A binder for this site had to cover a chemically mixed surface, where the alanines and leucines of a helical face lay beside strands and among charges of both signs. The target was a NIPSNAP family protein from Paraburkholderia, possibly a single domain of it, and the binder was a nanobody. All structures and binding outcomes here were computed, and none was measured.

Target sequence: MIYELRQYTPNPEKESIMRERFLKTLPLFEKHGLTLVFATNPVEDPRQLWYVLSFESEPARVAAWAAFLADPEWLEIKKQSEVGGPVLQEIKKSILAGDSAVAEALAASK

Starting nanobody: QVQLQESGGGLVQAGGSLRLSCAASGSTSDIEYMGWYRQAPGKQREFVAISVDGATAYAGSVKGRFTISRDNAKNTVYLQMNSLEPEDTAVYYCNVFANYRDYWGQGTQVTVSA

Residues are numbered sequentially along each chain, without an antibody numbering scheme. Each trial mutated the incumbent, the best design up to that point.

Trial 1 changed Y to R at position 33 in CDR1, where the tyrosine lay against target L69 and hydrogen-bonded to target K78. Predicted binding was weaker. The variant could not be placed reliably, though a positive charge beside a lysine was a plausible liability.

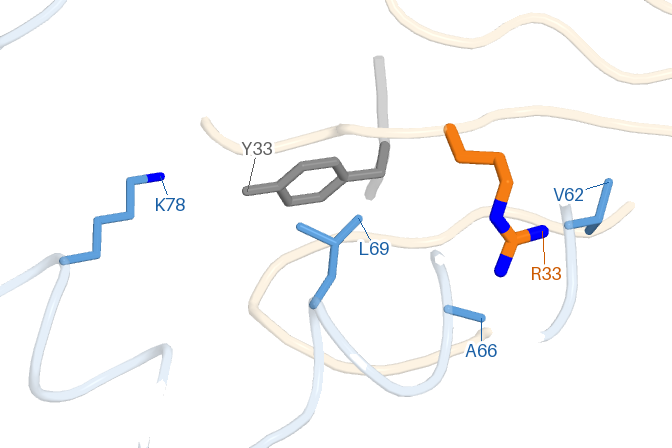
Y to R at position 33 near target V62, A66, L69 and K78, with the old side chain gray, the new one orange and target residues blue. Each close-up shows one of several predicted models, with close polar atoms joined by dashes; some don't hold up in repeat predictions, and the text doesn't count them.

Trial 2 changed I to T at position 50 in CDR2, replacing a side chain that rested on target A66 and L69. Predicted affinity fell, and the binding geometry was uncertain. Smaller and more polar, threonine probably covered this hydrophobic patch less well.

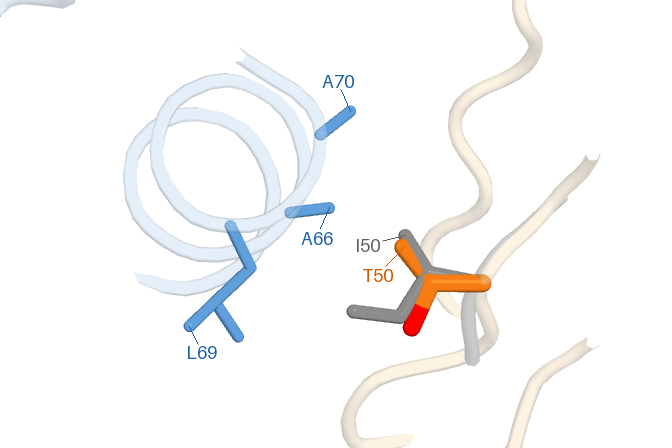
I to T at position 50, with target A66, L69 and A70.

Trial 3 combined D to T at position 53 with A to P at position 55, both in CDR2. The aspartate had formed a salt bridge with target R61, and the alanine had touched target V62. The pair gave weaker predicted binding, with no dependable pose. Losing the charge or constraining the loop with proline could each have been responsible.

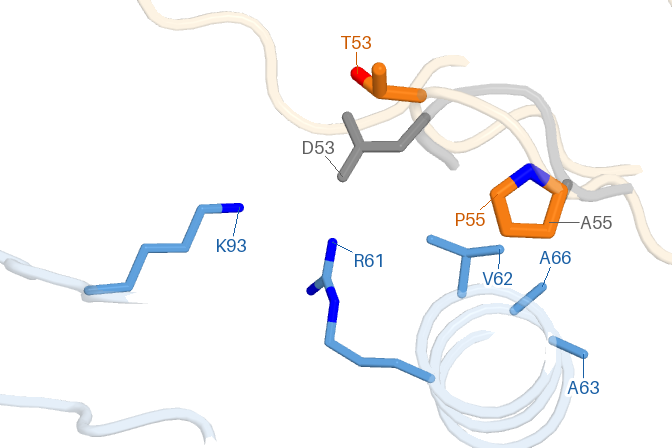
D to T at position 53 and A to P at position 55, laid onto the incumbent's pose near target R61, V62 and K93.

Trial 4 changed A to D at position 55, again at the contact with target V62. Predicted affinity was lower. No trustworthy arrangement emerged, but pressing a carboxylate against valine would probably cost it water without supplying a charged partner.

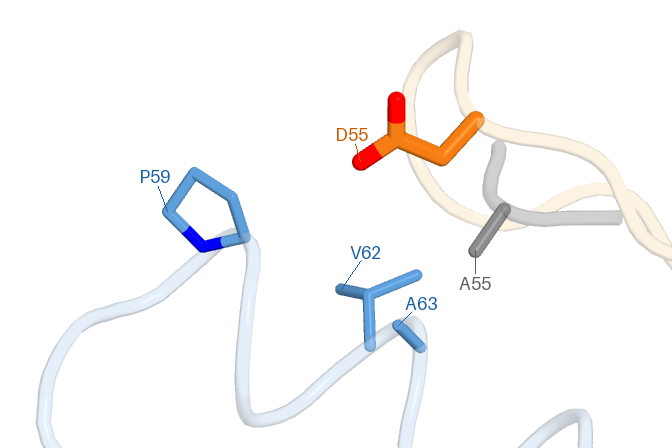
A to D at position 55, with target P59, V62 and A63.

Trial 5 changed D to K at position 102 in CDR3. The aspartate made a salt bridge with target K78 while sitting near the like charge of target E82. Predicted binding weakened, and the pose was unresolved. Any attraction to E82 apparently failed to repay turning the K78 pairing into a repulsion.

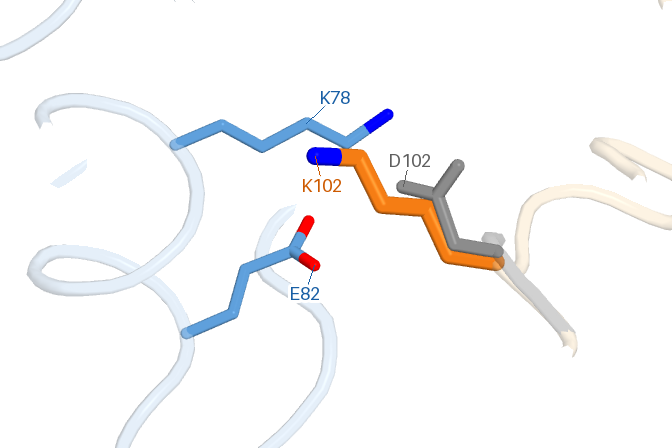
D to K at position 102, laid onto the incumbent's pose beside target K78 and E82.

Trial 6 changed Y to F at position 33, keeping the ring that met target L69 and removing the hydroxyl available to target K78. This lowered predicted affinity. Although the complex was too uncertain to inspect, the comparison suggested that the hydroxyl mattered in the starting design.

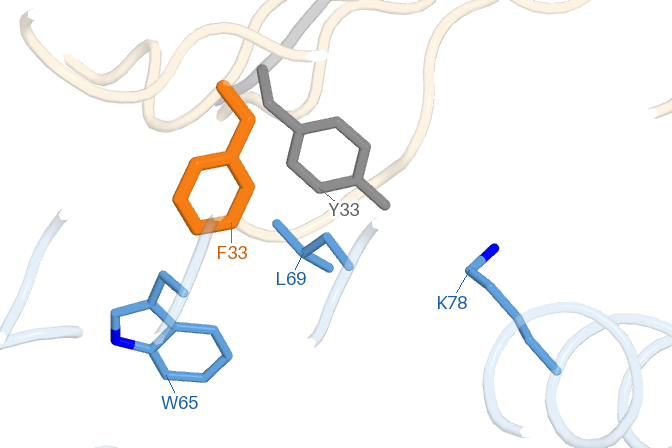
Y to F at position 33, with target W65, L69 and K78.

Trial 7 made two CDR2 mutations, T to S at position 56 and A to S at position 57. The threonine grazed target A66, and the alanine sat against it. Predicted binding was stronger, and the variant became the incumbent. Binder S56 still only grazed A66, whereas S57 kept its contact and added hydrogen bonds to the target backbone at A66 and A67. Those bonds offered a likely explanation, though neither mutation was tested alone. The gain came despite binder Y33 losing its hydrogen bond to target K78, D53 its salt bridge to target R61, and F97 its contact with target I91.

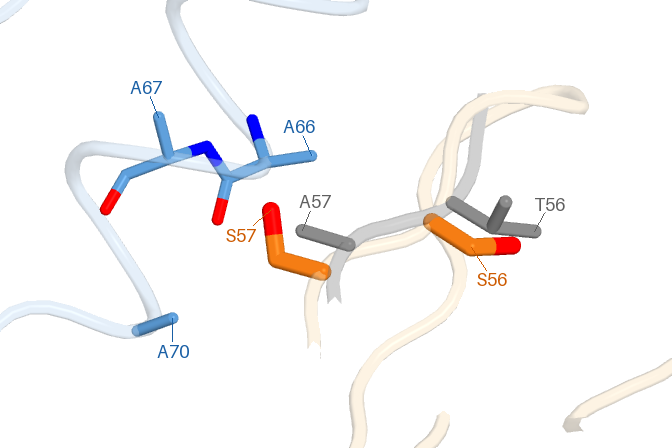
T to S at position 56 and A to S at position 57, with target A66, A67 and A70.

Trial 8 changed D to E at position 53, where the aspartate now only brushed target R61 and V62. Predicted affinity rose, and the mutation was carried forward. The glutamate formed salt bridges with target R61 and K93 and lay against V62. Its extra methylene probably supplied the necessary reach, outweighing its closeness to the target's negative E58.

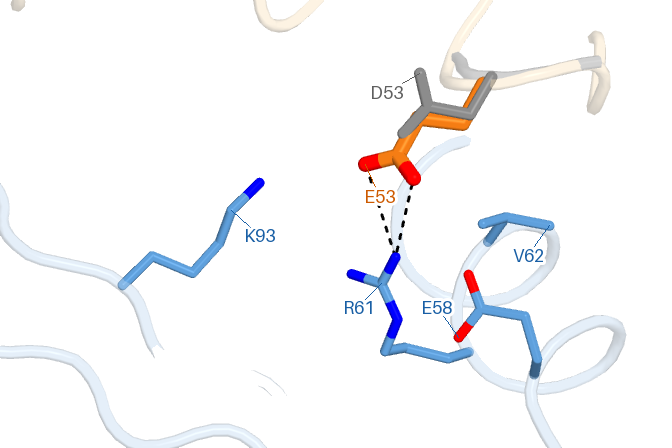
D to E at position 53, with target E58, R61, V62 and K93.

Trial 9 changed Y to V at position 100 in CDR3, where the ring lay across target strand residues Q89, E90 and I91. With stronger predicted binding, this variant took over as incumbent. Valine kept the contacts with E90 and I91 but left Q89. A compact, branched side chain may have fitted the strand better, although the contacts alone did not explain the gain.

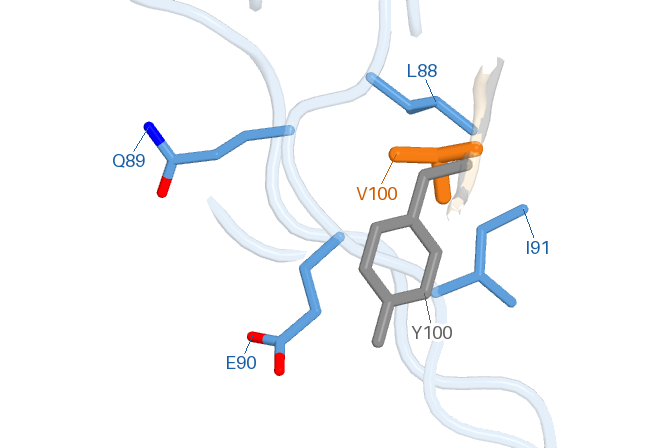
Y to V at position 100, with target L88, Q89, E90 and I91.

Trial 10 changed N to H at position 99, a CDR3 residue with no persistent target contact. Predicted affinity was essentially unchanged, so the incumbent stayed. Histidine found no steady partner either. Nearby, binder V100 gained contact with target L88, while binder F97 lost the contact it had regained with target I91, shifts that may have offset each other.

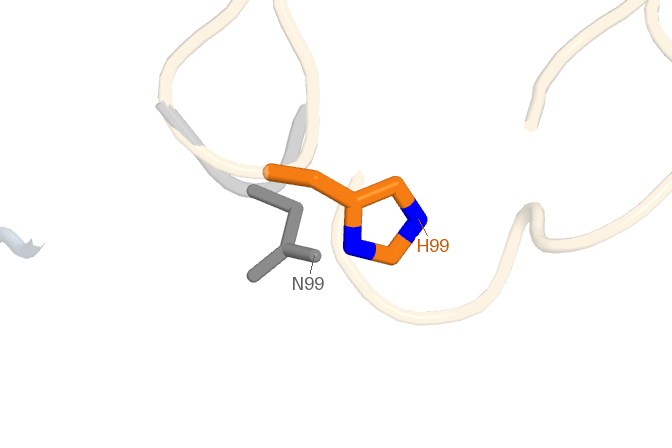
N to H at position 99, with no target residue close enough to be drawn.

Trial 11 changed G to T at position 54 in CDR2, where the glycine had no lasting contact with the target. Predicted binding stayed about the same, and the mutation was not kept. Threonine just reached target V62, presumably too lightly to matter.

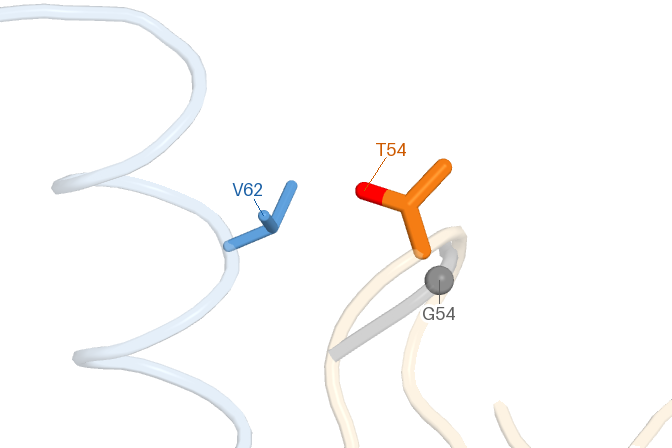
G to T at position 54, with target V62.

Trial 12 changed A to M at position 55, where the alanine still rested on target V62. Predicted affinity was far lower. Methionine spread over target V62, A63 and A66, and binder Y37 picked up target L75, but binder S57 lost its hydrogen bonds to the target backbone. The bulkier side chain probably displaced the loop, so broader contact at one position came at a neighbor's expense.

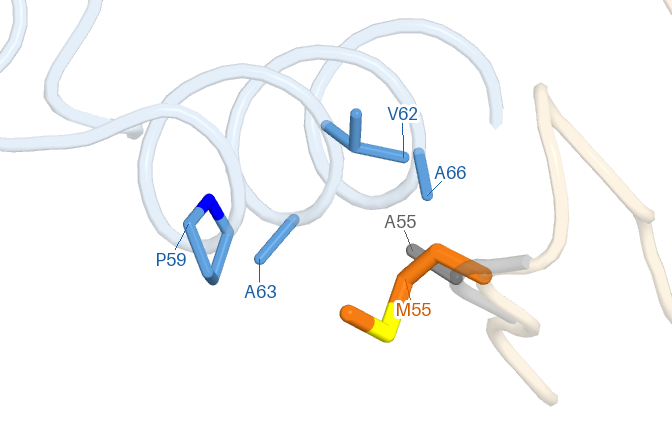
A to M at position 55, with target P59, V62, A63 and A66.

Trial 13 paired I to T at position 50 with D to F at position 102. The isoleucine touched target L69, and the aspartate paired with target K78 near E82. Predicted binding was much weaker, and no credible pose was found. Both a hydrophobic contact and a salt bridge were presumably compromised. The threonine had already been unfavorable in trial 2, but the phenylalanine's share could not be separated.

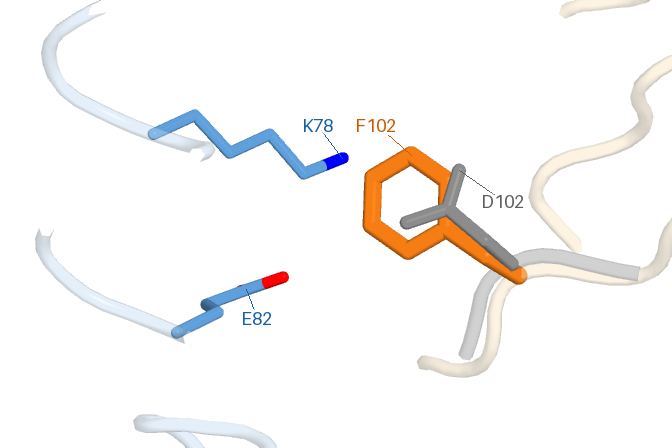
D to F at position 102, laid onto the incumbent's pose beside target K78 and E82.

Trial 14 tested Y to R at position 33 in the current incumbent, whose tyrosine touched target L69 and was once more hydrogen-bonded to target K78. Predicted affinity dropped. Arginine kept the L69 contact but brought its positive charge close to K78, supporting the repulsion suspected in trial 1. A new contact between binder V100 and target L88 evidently did not compensate.

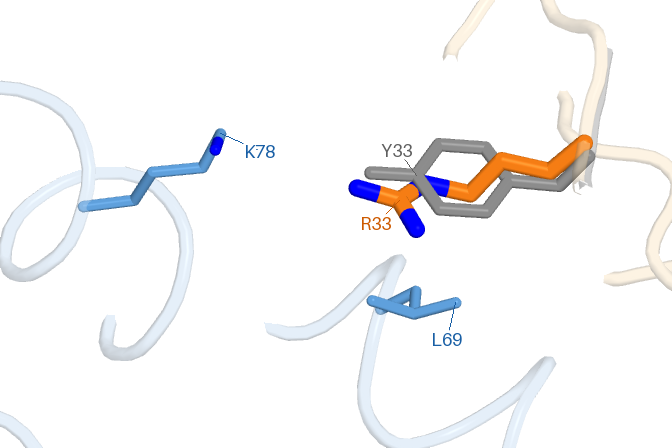
Y to R at position 33, with target L69 and K78.

Trial 15 changed E to L at position 53. The glutamate bridged target R61 and K93, touched V62 and lay near E58. The result was weaker predicted binding. Leucine retained only the V62 contact, suggesting that the charge had been valuable. Binder E32 picked up a salt bridge with target K93, but binder S57 lost its bond to the target's A67 backbone, and binder F97 left target I91.

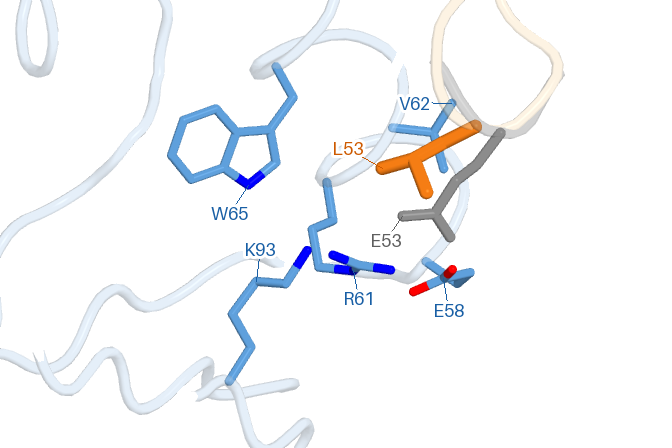
E to L at position 53, with target E58, R61, V62, W65 and K93.

Trial 16 changed R to S at position 101 in CDR3, where the arginine lay against target P86 and hydrogen-bonded to the backbone of target L88. Predicted affinity declined. Serine made no steady contact, probably because it was too short to reach that loop, although binder V100 gained contact with L88.

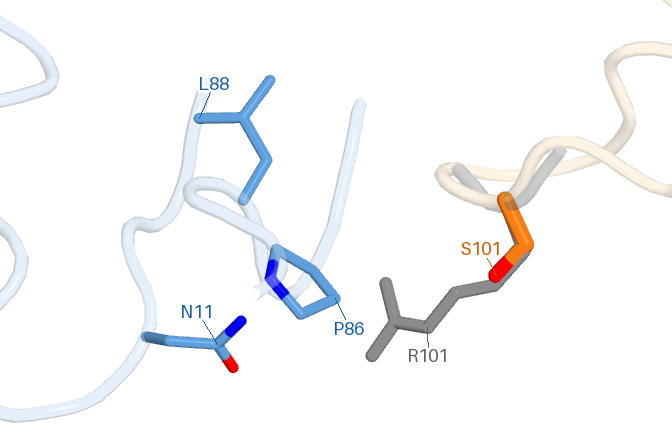
R to S at position 101, with target N11, P86 and L88.

The best design overall came from trial 9 and carried D to E at position 53, T to S at position 56, A to S at position 57 and Y to V at position 100. Its predicted binding was far stronger than the starting nanobody's, and its interface was modelled with moderate confidence.

Final nanobody: QVQLQESGGGLVQAGGSLRLSCAASGSTSDIEYMGWYRQAPGKQREFVAISVEGASSYAGSVKGRFTISRDNAKNTVYLQMNSLEPEDTAVYYCNVFANVRDYWGQGTQVTVSA

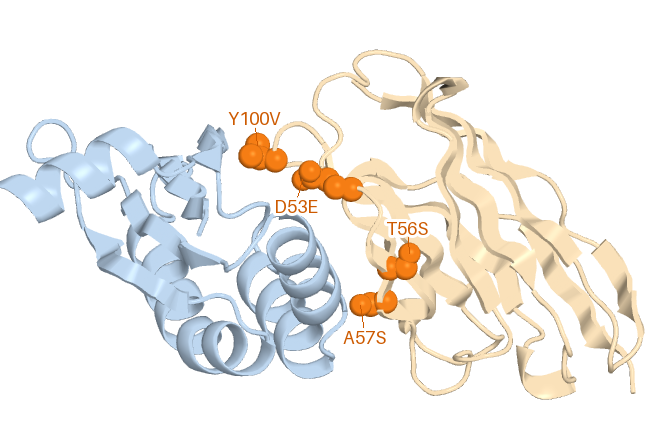
The whole final complex, with the target pale blue, the binder pale orange and side chains that differ from the start as orange spheres.

Along the target's helical face, the predictions favored a hydrophobic residue at binder position 50 against L69, a small alanine at 55 against V62, and serine at 57, introduced together with serine at 56, bonding to the A66 and A67 backbone. The target's basic residues were best met by glutamate at binder position 53 for R61 and K93, and by tyrosine at 33 and aspartate at 102 for K78. On the target's strand and loop, the predictions favored compact valine at binder position 100 against E90 and I91, and long arginine at 101 reaching P86 and L88.

The substitutions tried at binder positions 54 and 99 made little difference. The predictions argued against positive charge near target K78, bulk or negative charge at binder position 55, threonine at 50, and giving up the polar groups at 33, 53 or 101.